# Fitting a minibinder to an exposed helix on a DUF4303 protein

This site asks a binder to handle two kinds of chemistry at once. A target helix presents aromatic and aliphatic side chains, while acidic residues and lysines lie around them, and covering a charge without giving it a partner costs energy. The target is the DUF4303 domain-containing protein from Flavilitoribacter nigricans, or possibly one domain of it.

Target sequence: MISKIEPTFQEYKTALDSIAGGHSFAIVVWGFEGKIRSIVELIEEEMPTKYPESKIPWLDFKKAIQTYGEVPKRKKLTFDEAKHALRKQMEEAWYFQKMFNLSQGDEYPEVEAAITQSITATETLLQQMDIAPIACEEIYFDLGANDYWAIVISWPEGAEMFEFLHFID

Starting minibinder: SRSARIDAAYQKELNNLKEVLSKKTKEEVEAFLKKHQQTILYAMGKPDKPSIFTVPTKEGELELTLTPQ

Predicted structure:
């Protein structure tokens, strides 16, 4: 069940990227084996080892911590709250891109349907999980040039981190 | 609560849309707005409740209540 979350979310990202044309967002899902104890551990210990190619969010996140001496704004959520927050963030990224496309006179009905379906499919997978997560945590902070939002969902056997990095011109 | 920078980006796109719609009839604009109500409400930062949207058309301003889907 957990192993299907990344590929299902990736369908959403792939569909959205196909009509984006540019990058108003970087949207990523990261998978981790075992329980994640903290966001600082995730960024400082897990990300550099497992995902060395993820330099921009990692560097900006670490830079913000080093510059301000503060951890990201963290909020514990129930699993139901985490599912709703993820869906809301996926919809917000989608509606921003849809709004941009509409303002350019463009519509992509087949791809737009695929995006909407993949948002629903991701939520449905999480709702049908028969293993309860140990913890859910929402993370937000201002990285200067970017607006960073993430959610981590931790199960006994692994965790999924969903990142939405909004590029602000 | 969205950041001010995200709000400004949405406002830019809303303004661009209004420019596009300013060249259309009231009938065309009304149909467009009803088709895309939820998207526009999200852009306005008001996705959960009915909100008034005012937009120019080639026949003058149109005021329409957009309703969450």
């Amino acid at each position: 069940m957990i192993s299907k979350i990344e590929p299902t979310f990736q369908e959403y990202k792939t569909a959205l990227d196909s009509i984006a044309g540019g990058h108003s967002f970087a949207i990523v899902v990261w998978g981790f084996e075992g329980k994640i104890r903290s966001i600082v551990e995730l960024i400082e210990e897990e990300m550099p080892t497992k995902y060395p190619e993820s330099k921009i969010p990692w560097l900006d996140f670490k830079k913000a911590i080093q510059t301000y001496g503060e951890v990201p704004k963290r909020k514990k959520l129930t699993f139901d709250e985490a599912k709703h927050a993820l869906r809301k963030q996926m919809e917000e990224a989608w509606y921003f891109q849809k709004m941009f496309n509409l303002s350019q006179g463009d519509e992509y009905p087949e791809v737009e349907a695929a995006i909407t379906q993949s948002i629903t499919a991701t939520e449905t997978l999480l709702q049908q999980m028969d293993i309860a997560p140990i913890a859910c945590e929402e993370i937000y902070f201002d990285l200067g040039a970017n607006d960073y939002w993430a959610i981590v969902i931790s199960w006994p056997e692994g965790a999924e981190m969903f990142e939405f990095l909004h590029f602000i011109d | 609560s969205r950041s001010a920078r995200i709000d400004a980006a949405y406002q830019k796109e809303l303004n661009n849309l209004k420019e596009v719609l300013s060249k259309k009839t009231k009938e065309e604009v009304e149909a467009f707005l009803k088709k895309h109500q939820q998207t526009i409400l999200y852009a306005m930062g008001k996705p959960d409740k009915p909100s008034i949207f005012t937009v120019p058309t080639k026949e003058g301003e149109l005021e329409l209540t957009l309703t969450p889907q």

All structures and all gains or losses in binding here are computed predictions, unchecked by experiment.

The binder has 69 residues. Below, residues numbered higher than that are the target's, and the rest are the binder's. Its first helix runs across target F96, M99 and F100, with R5 paired to target D142. Its second helix covers target Y95, M99 and L102. Each mutant is made from, and compared with, the best design so far.

## A to D at position 9, E to A at 13, A to V at 43

This mutant is predicted to be severely damaging. It yields no reliable bound structure, so only the old contacts offer clues. A9 lies against target F96, an awkward place for a charge. E13 covers M99 and F100 and hydrogen bonds to S103, and A43 rests on M99. Any of the edits could be responsible.

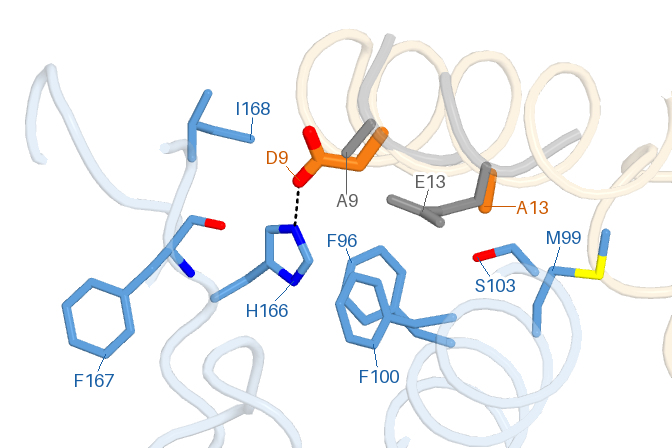
E to A at 13 and A to D at 9 near target F96, M99 and F100, with old side chains gray, new ones orange and target residues blue. Only one of the repeated predictions is pictured each time, with dashes for its possible hydrogen bonds; the text follows the consensus of the predictions, so the two can differ.

## L to N at position 14, V to I at 20, F to L at 32

The modelled interaction gets weaker. N14 only grazes target M99, which L14 sat against. I20 gains a contact with S103, and L32 still meets L102. Putting a polar amide beside methionine is a plausible cause, though it is not tested alone.

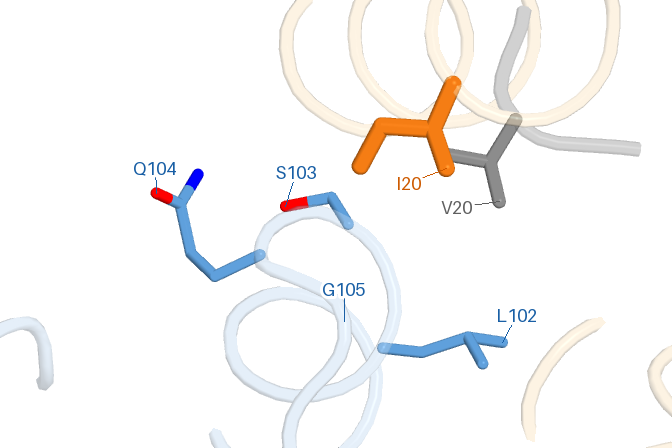
V to I at 20, near target L102, S103 and Q104.

## R to Q at position 5, A to G at 9, L to G at 17

The prediction is heavy damage, with no dependable placement of the binder. Glutamine cannot reproduce the salt bridge from R5 to target D142. The glycines remove side chains that touched F96 and M99, and may also loosen the first helix.

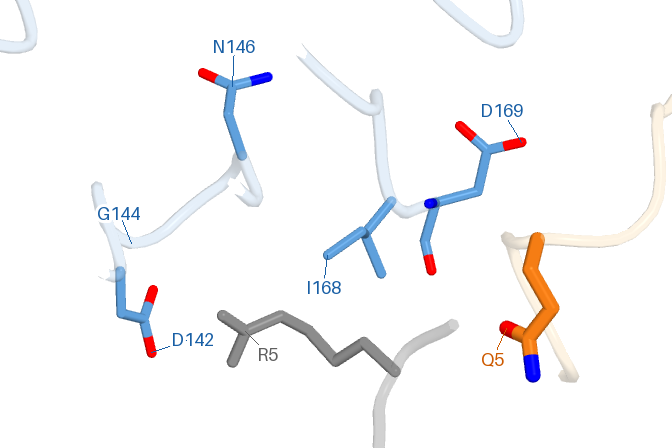
R to Q at 5, overlaid on the earlier pose near target D142 and I168.

## I to E at position 6, Y to V at 10, A to L at 43

Here the modelled interaction gets much weaker. E6 hydrogen bonds to target H166 but sits near E92 and D147, which probably repel it. V10 still touches F96 but lacks the tyrosine's hydrogen bonds to the target backbone. L43 extends from M99 to Y95 and F96 without rescuing the mutant.

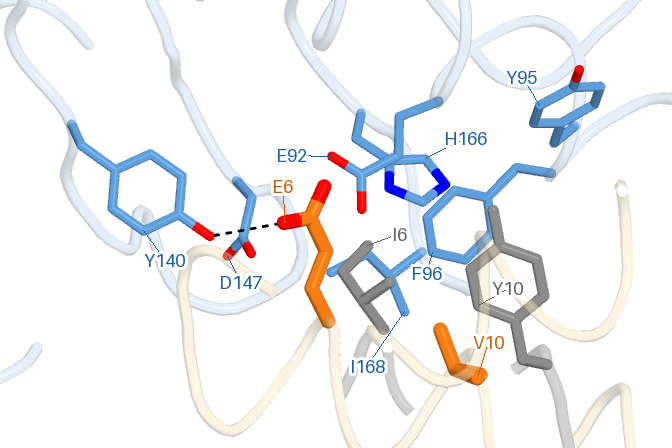
I to E at 6 and Y to V at 10, with target E92, F96 and D147.

## R to Y at position 2, Y to R at 10, L to F at 14

These edits are predicted to be damaging. Y2 finds target D147 and I168, and F14 stays on M99. However, R10 loses the backbone hydrogen bonds and most of the contact with F96, while binder S3 loses its bond to D147. The losses seem to outweigh the new packing.

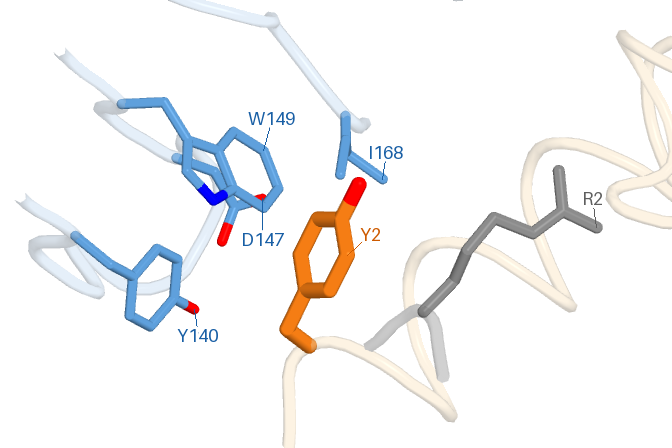
R to Y at 2 near target D147 and I168, with the old binder overlaid on the new pose.

## R to L at position 5, E to I at 13, L to I at 17

Modelled binding weakens. All three new side chains touch the target, but L5 gives up the salt bridge to D142 and I13 the hydrogen bond to S103. Binder Y42 also loses its bond to E91. Extra hydrophobic surface apparently does not repay these polar contacts.

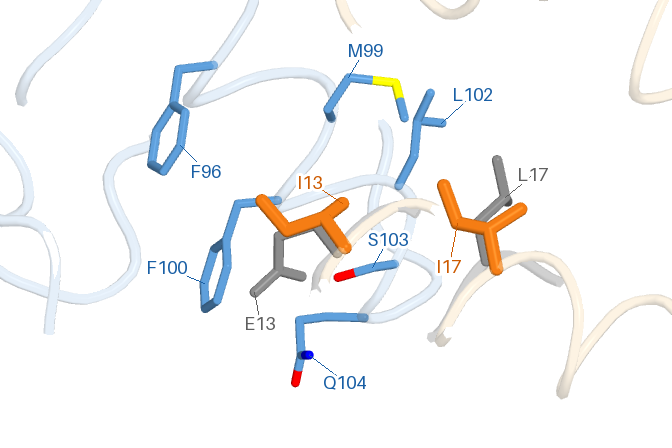
E to I at 13 and L to I at 17, with target F96, M99 and S103.

## R to V at position 5, F to W at 32, A to F at 43

This combination is predicted to be very damaging, and no trustworthy complex emerges. Valine removes the charge facing target D142. The larger rings may crowd L102 and M99, although there are no new contacts to check that against.

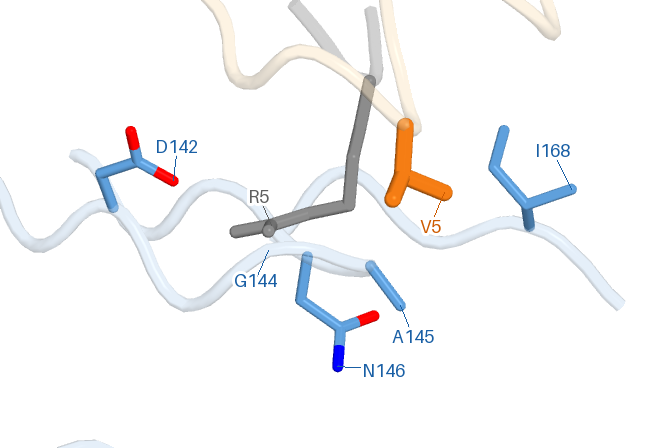
R to V at 5, near target D142, G144 and I168.

## R to K at position 2, R to W at 5, Y to K at 10

The result is a weaker modelled interaction. W5 spreads over target A145, H166, F167 and I168 but loses the pairing with D142. K10 trades backbone hydrogen bonds for a salt bridge to E92, and position 2 stays marginal. One or both trades are presumably unfavorable.

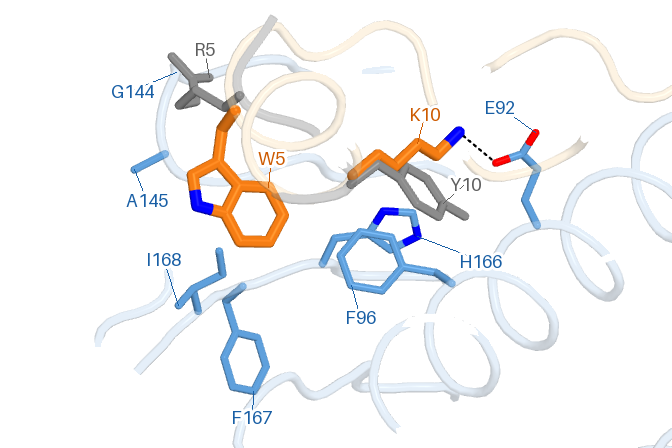
R to W at 5 and Y to K at 10, with target E92, F96 and I168.

## I to L at position 6, D to Q at 7, V to I at 20

This mutant is predicted to be advantageous, and it replaces the starting design as the best design so far. L6 keeps target I168 and shifts from H166 to E92 and F96. I20 reaches S103 and Q104, where valine made no lasting contact. Position 7 has no steady partner before or after. Better packing is a reasonable explanation, but I20 also appeared in a damaging mutant, so it guarantees nothing.

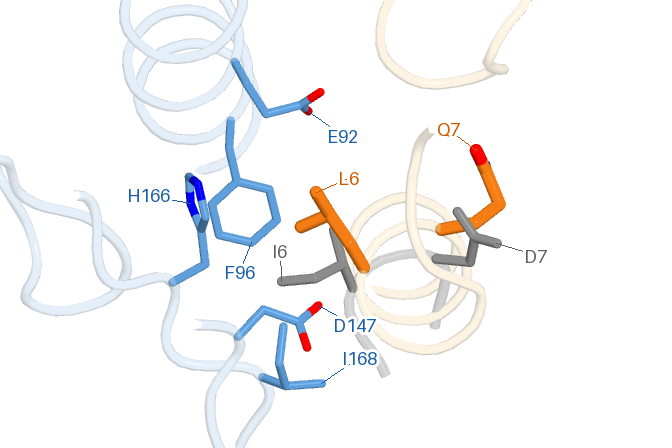
I to L at 6 and D to Q at 7, near target E92, F96 and I168.

## R to K at position 5, Y to F at 42, P to E at 47

The modelled interaction gets stronger, and all three edits are carried forward. By this stage R5 pairs with both target D142 and D147 and bonds to the G144 backbone. K5 keeps all of that and adds the N146 backbone. F42 retains E92 and Y95 and also meets E91. In the loop, E47 forms a salt bridge with K88, where proline had no stable contact. The gain may reflect better charge pairing on both sides of the hydrophobic patch.

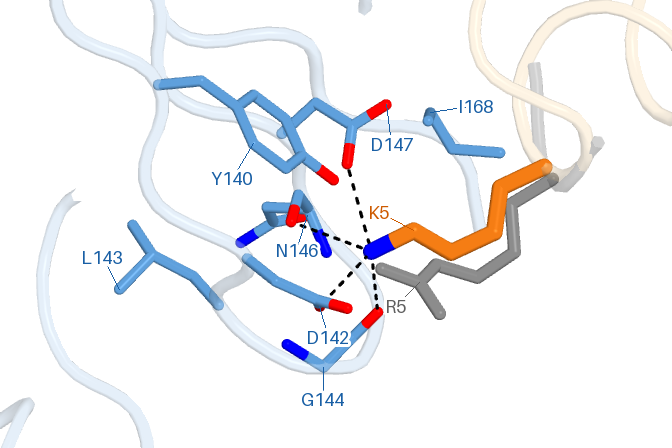
R to K at 5, among target D142, G144, N146 and D147.

## E to G at position 13, L to M at 17, A to G at 43

A large loss of binding is predicted. G13 and M17 only brush target M99 and S103, G43 loses its hold on M99, and the E47 salt bridge disappears. The edits probably uncover the hydrophobic center while making both helices less stable.

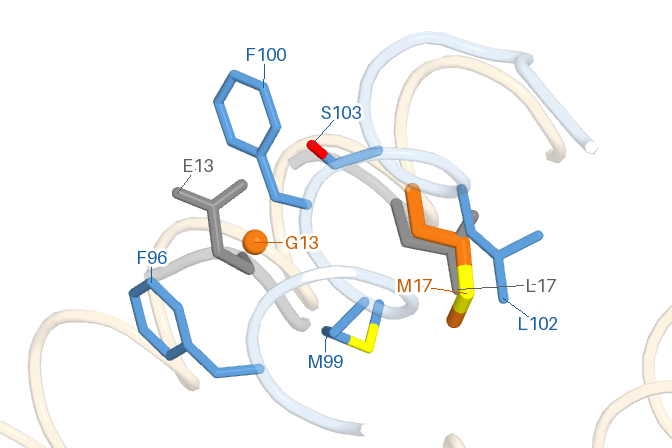
E to G at 13 and L to M at 17, over target M99, F100 and S103.

## N to L at position 16, Q to R at 38, T to W at 39

The modelled interaction becomes far weaker. R38 hydrogen bonds to target Y95, and position 16 remains peripheral. W39 keeps Y95 and K98 but misses M99 and L102, which threonine reached, and binder L17 comes off M99. Tryptophan may fit poorly in the space threonine occupied.

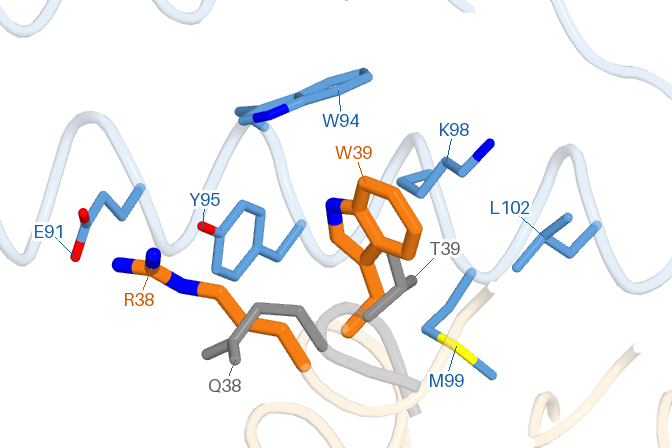
T to W at 39 and Q to R at 38, with target Y95, K98 and M99.

## K to Y at position 5, E to H at 13, T to Y at 39

These edits are predicted to be tolerated, with no clear gain, and are not kept. Y5 exchanges its salt bridges for packing against target G144 and A145. H13 still covers F96, M99 and F100, while Y39 leaves M99 and L102 and picks up W94. New packing may offset the losses, but the contacts do not fully explain why this mutant fares better than others lacking the charge at position 5.

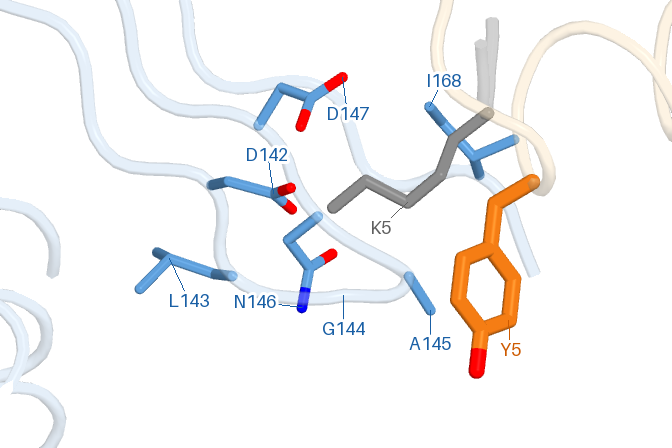
K to Y at 5, near target D142, G144 and A145.

## R to Q at position 2, I to V at 20, F to Y at 42

The predicted effect is damaging. In the best design so far, R2 forms a salt bridge with target E92, which Q2 hardly reaches. V20 largely withdraws from S103. Y42 gains a hydrogen bond to E92, while binder Y10 loses its bond to that residue's backbone. Several modest losses may be adding up.

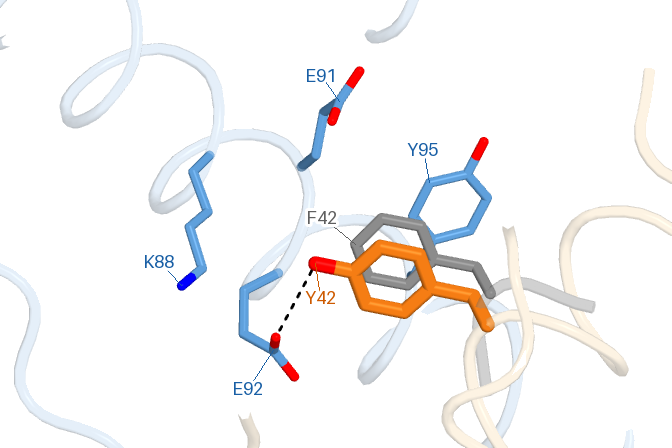
F to Y at 42, beside target E91, E92 and Y95.

## L to M at position 6, H to N at 36, T to V at 39

Modelled binding is essentially unchanged, so the best design so far stays. M6 keeps target F96 and I168, N36 keeps L102 but loses E107, and V39 holds Y95, K98 and M99. Enough hydrophobic coverage seems to survive, even though binder L17 and Q38 lose contacts.

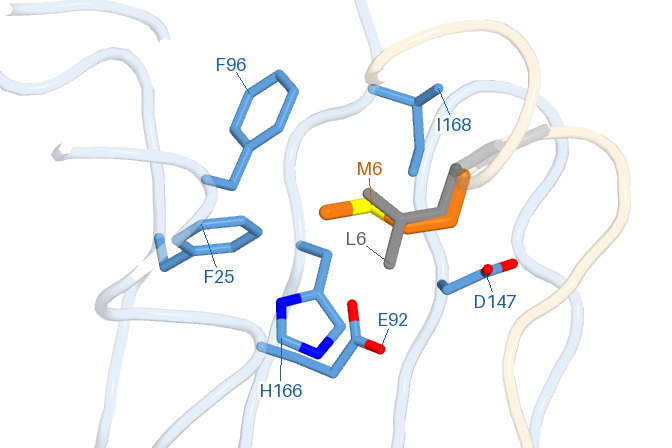
L to M at 6, with target F96, H166 and I168.

## L to R at position 6, E to K at 13, L to R at 17

This mutant is predicted to be highly damaging and has no credible bound arrangement. The replaced residues covered target F96, M99, F100 and I168. Burying three positive charges against those side chains would probably be costly.

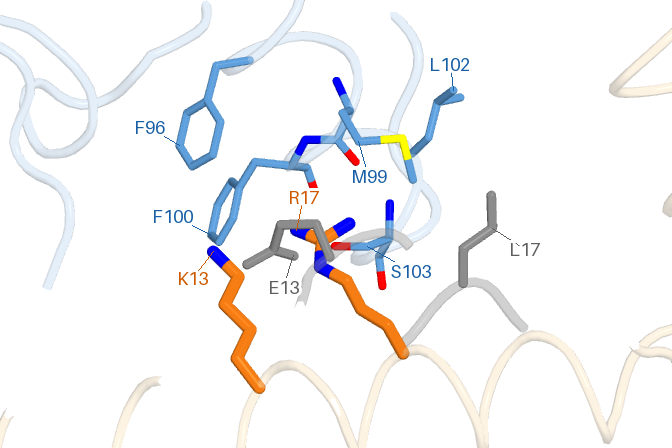
L to R at 17 and E to K at 13, overlaid on the earlier pose near target F96, M99 and F100.

## What this target wants from a binder

The best design overall has this sequence: SRSAKLQAAYQKELNNLKEILSKKTKEEVEAFLKKHQQTILFAMGKEDKPSIFTVPTKEGELELTLTPQ

It differs from the start by K5, L6, Q7, I20, F42 and E47. Its interface is confidently modelled, and it is predicted to bind more strongly than the starting design.

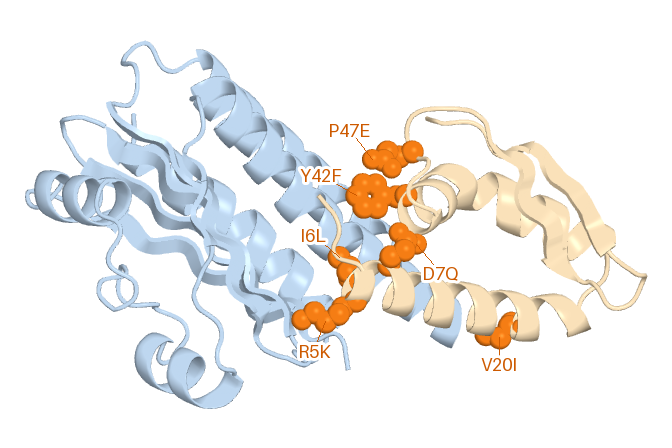
The final complex, with the target pale blue, the binder pale orange and the changed side chains as orange spheres.

The predictions favor close coverage of target Y95, F96, M99 and L102. That means aliphatic side chains at binder positions 6, 14 and 17, alanines at 9 and 43, and phenylalanines at 32 and 42, with I20 extending the contact to S103. Y10 and E13 each combine packing with hydrogen bonding. Threonine suits position 39, although valine and tyrosine appear in tolerated mutants.

Around that center, the models favor complementary charges: K5 with target D142 and D147, R2 with E92, K35 with E107, and E47 with K88. The charge at position 5 is usually preferred, with the tolerated tyrosine mutant as the exception.

The predictions disfavor mutants that put glycine in the helices, add charges over the hydrophobic center, replace Y10 or enlarge A43. Because the edits always came in groups, each of these single-position preferences is an inference.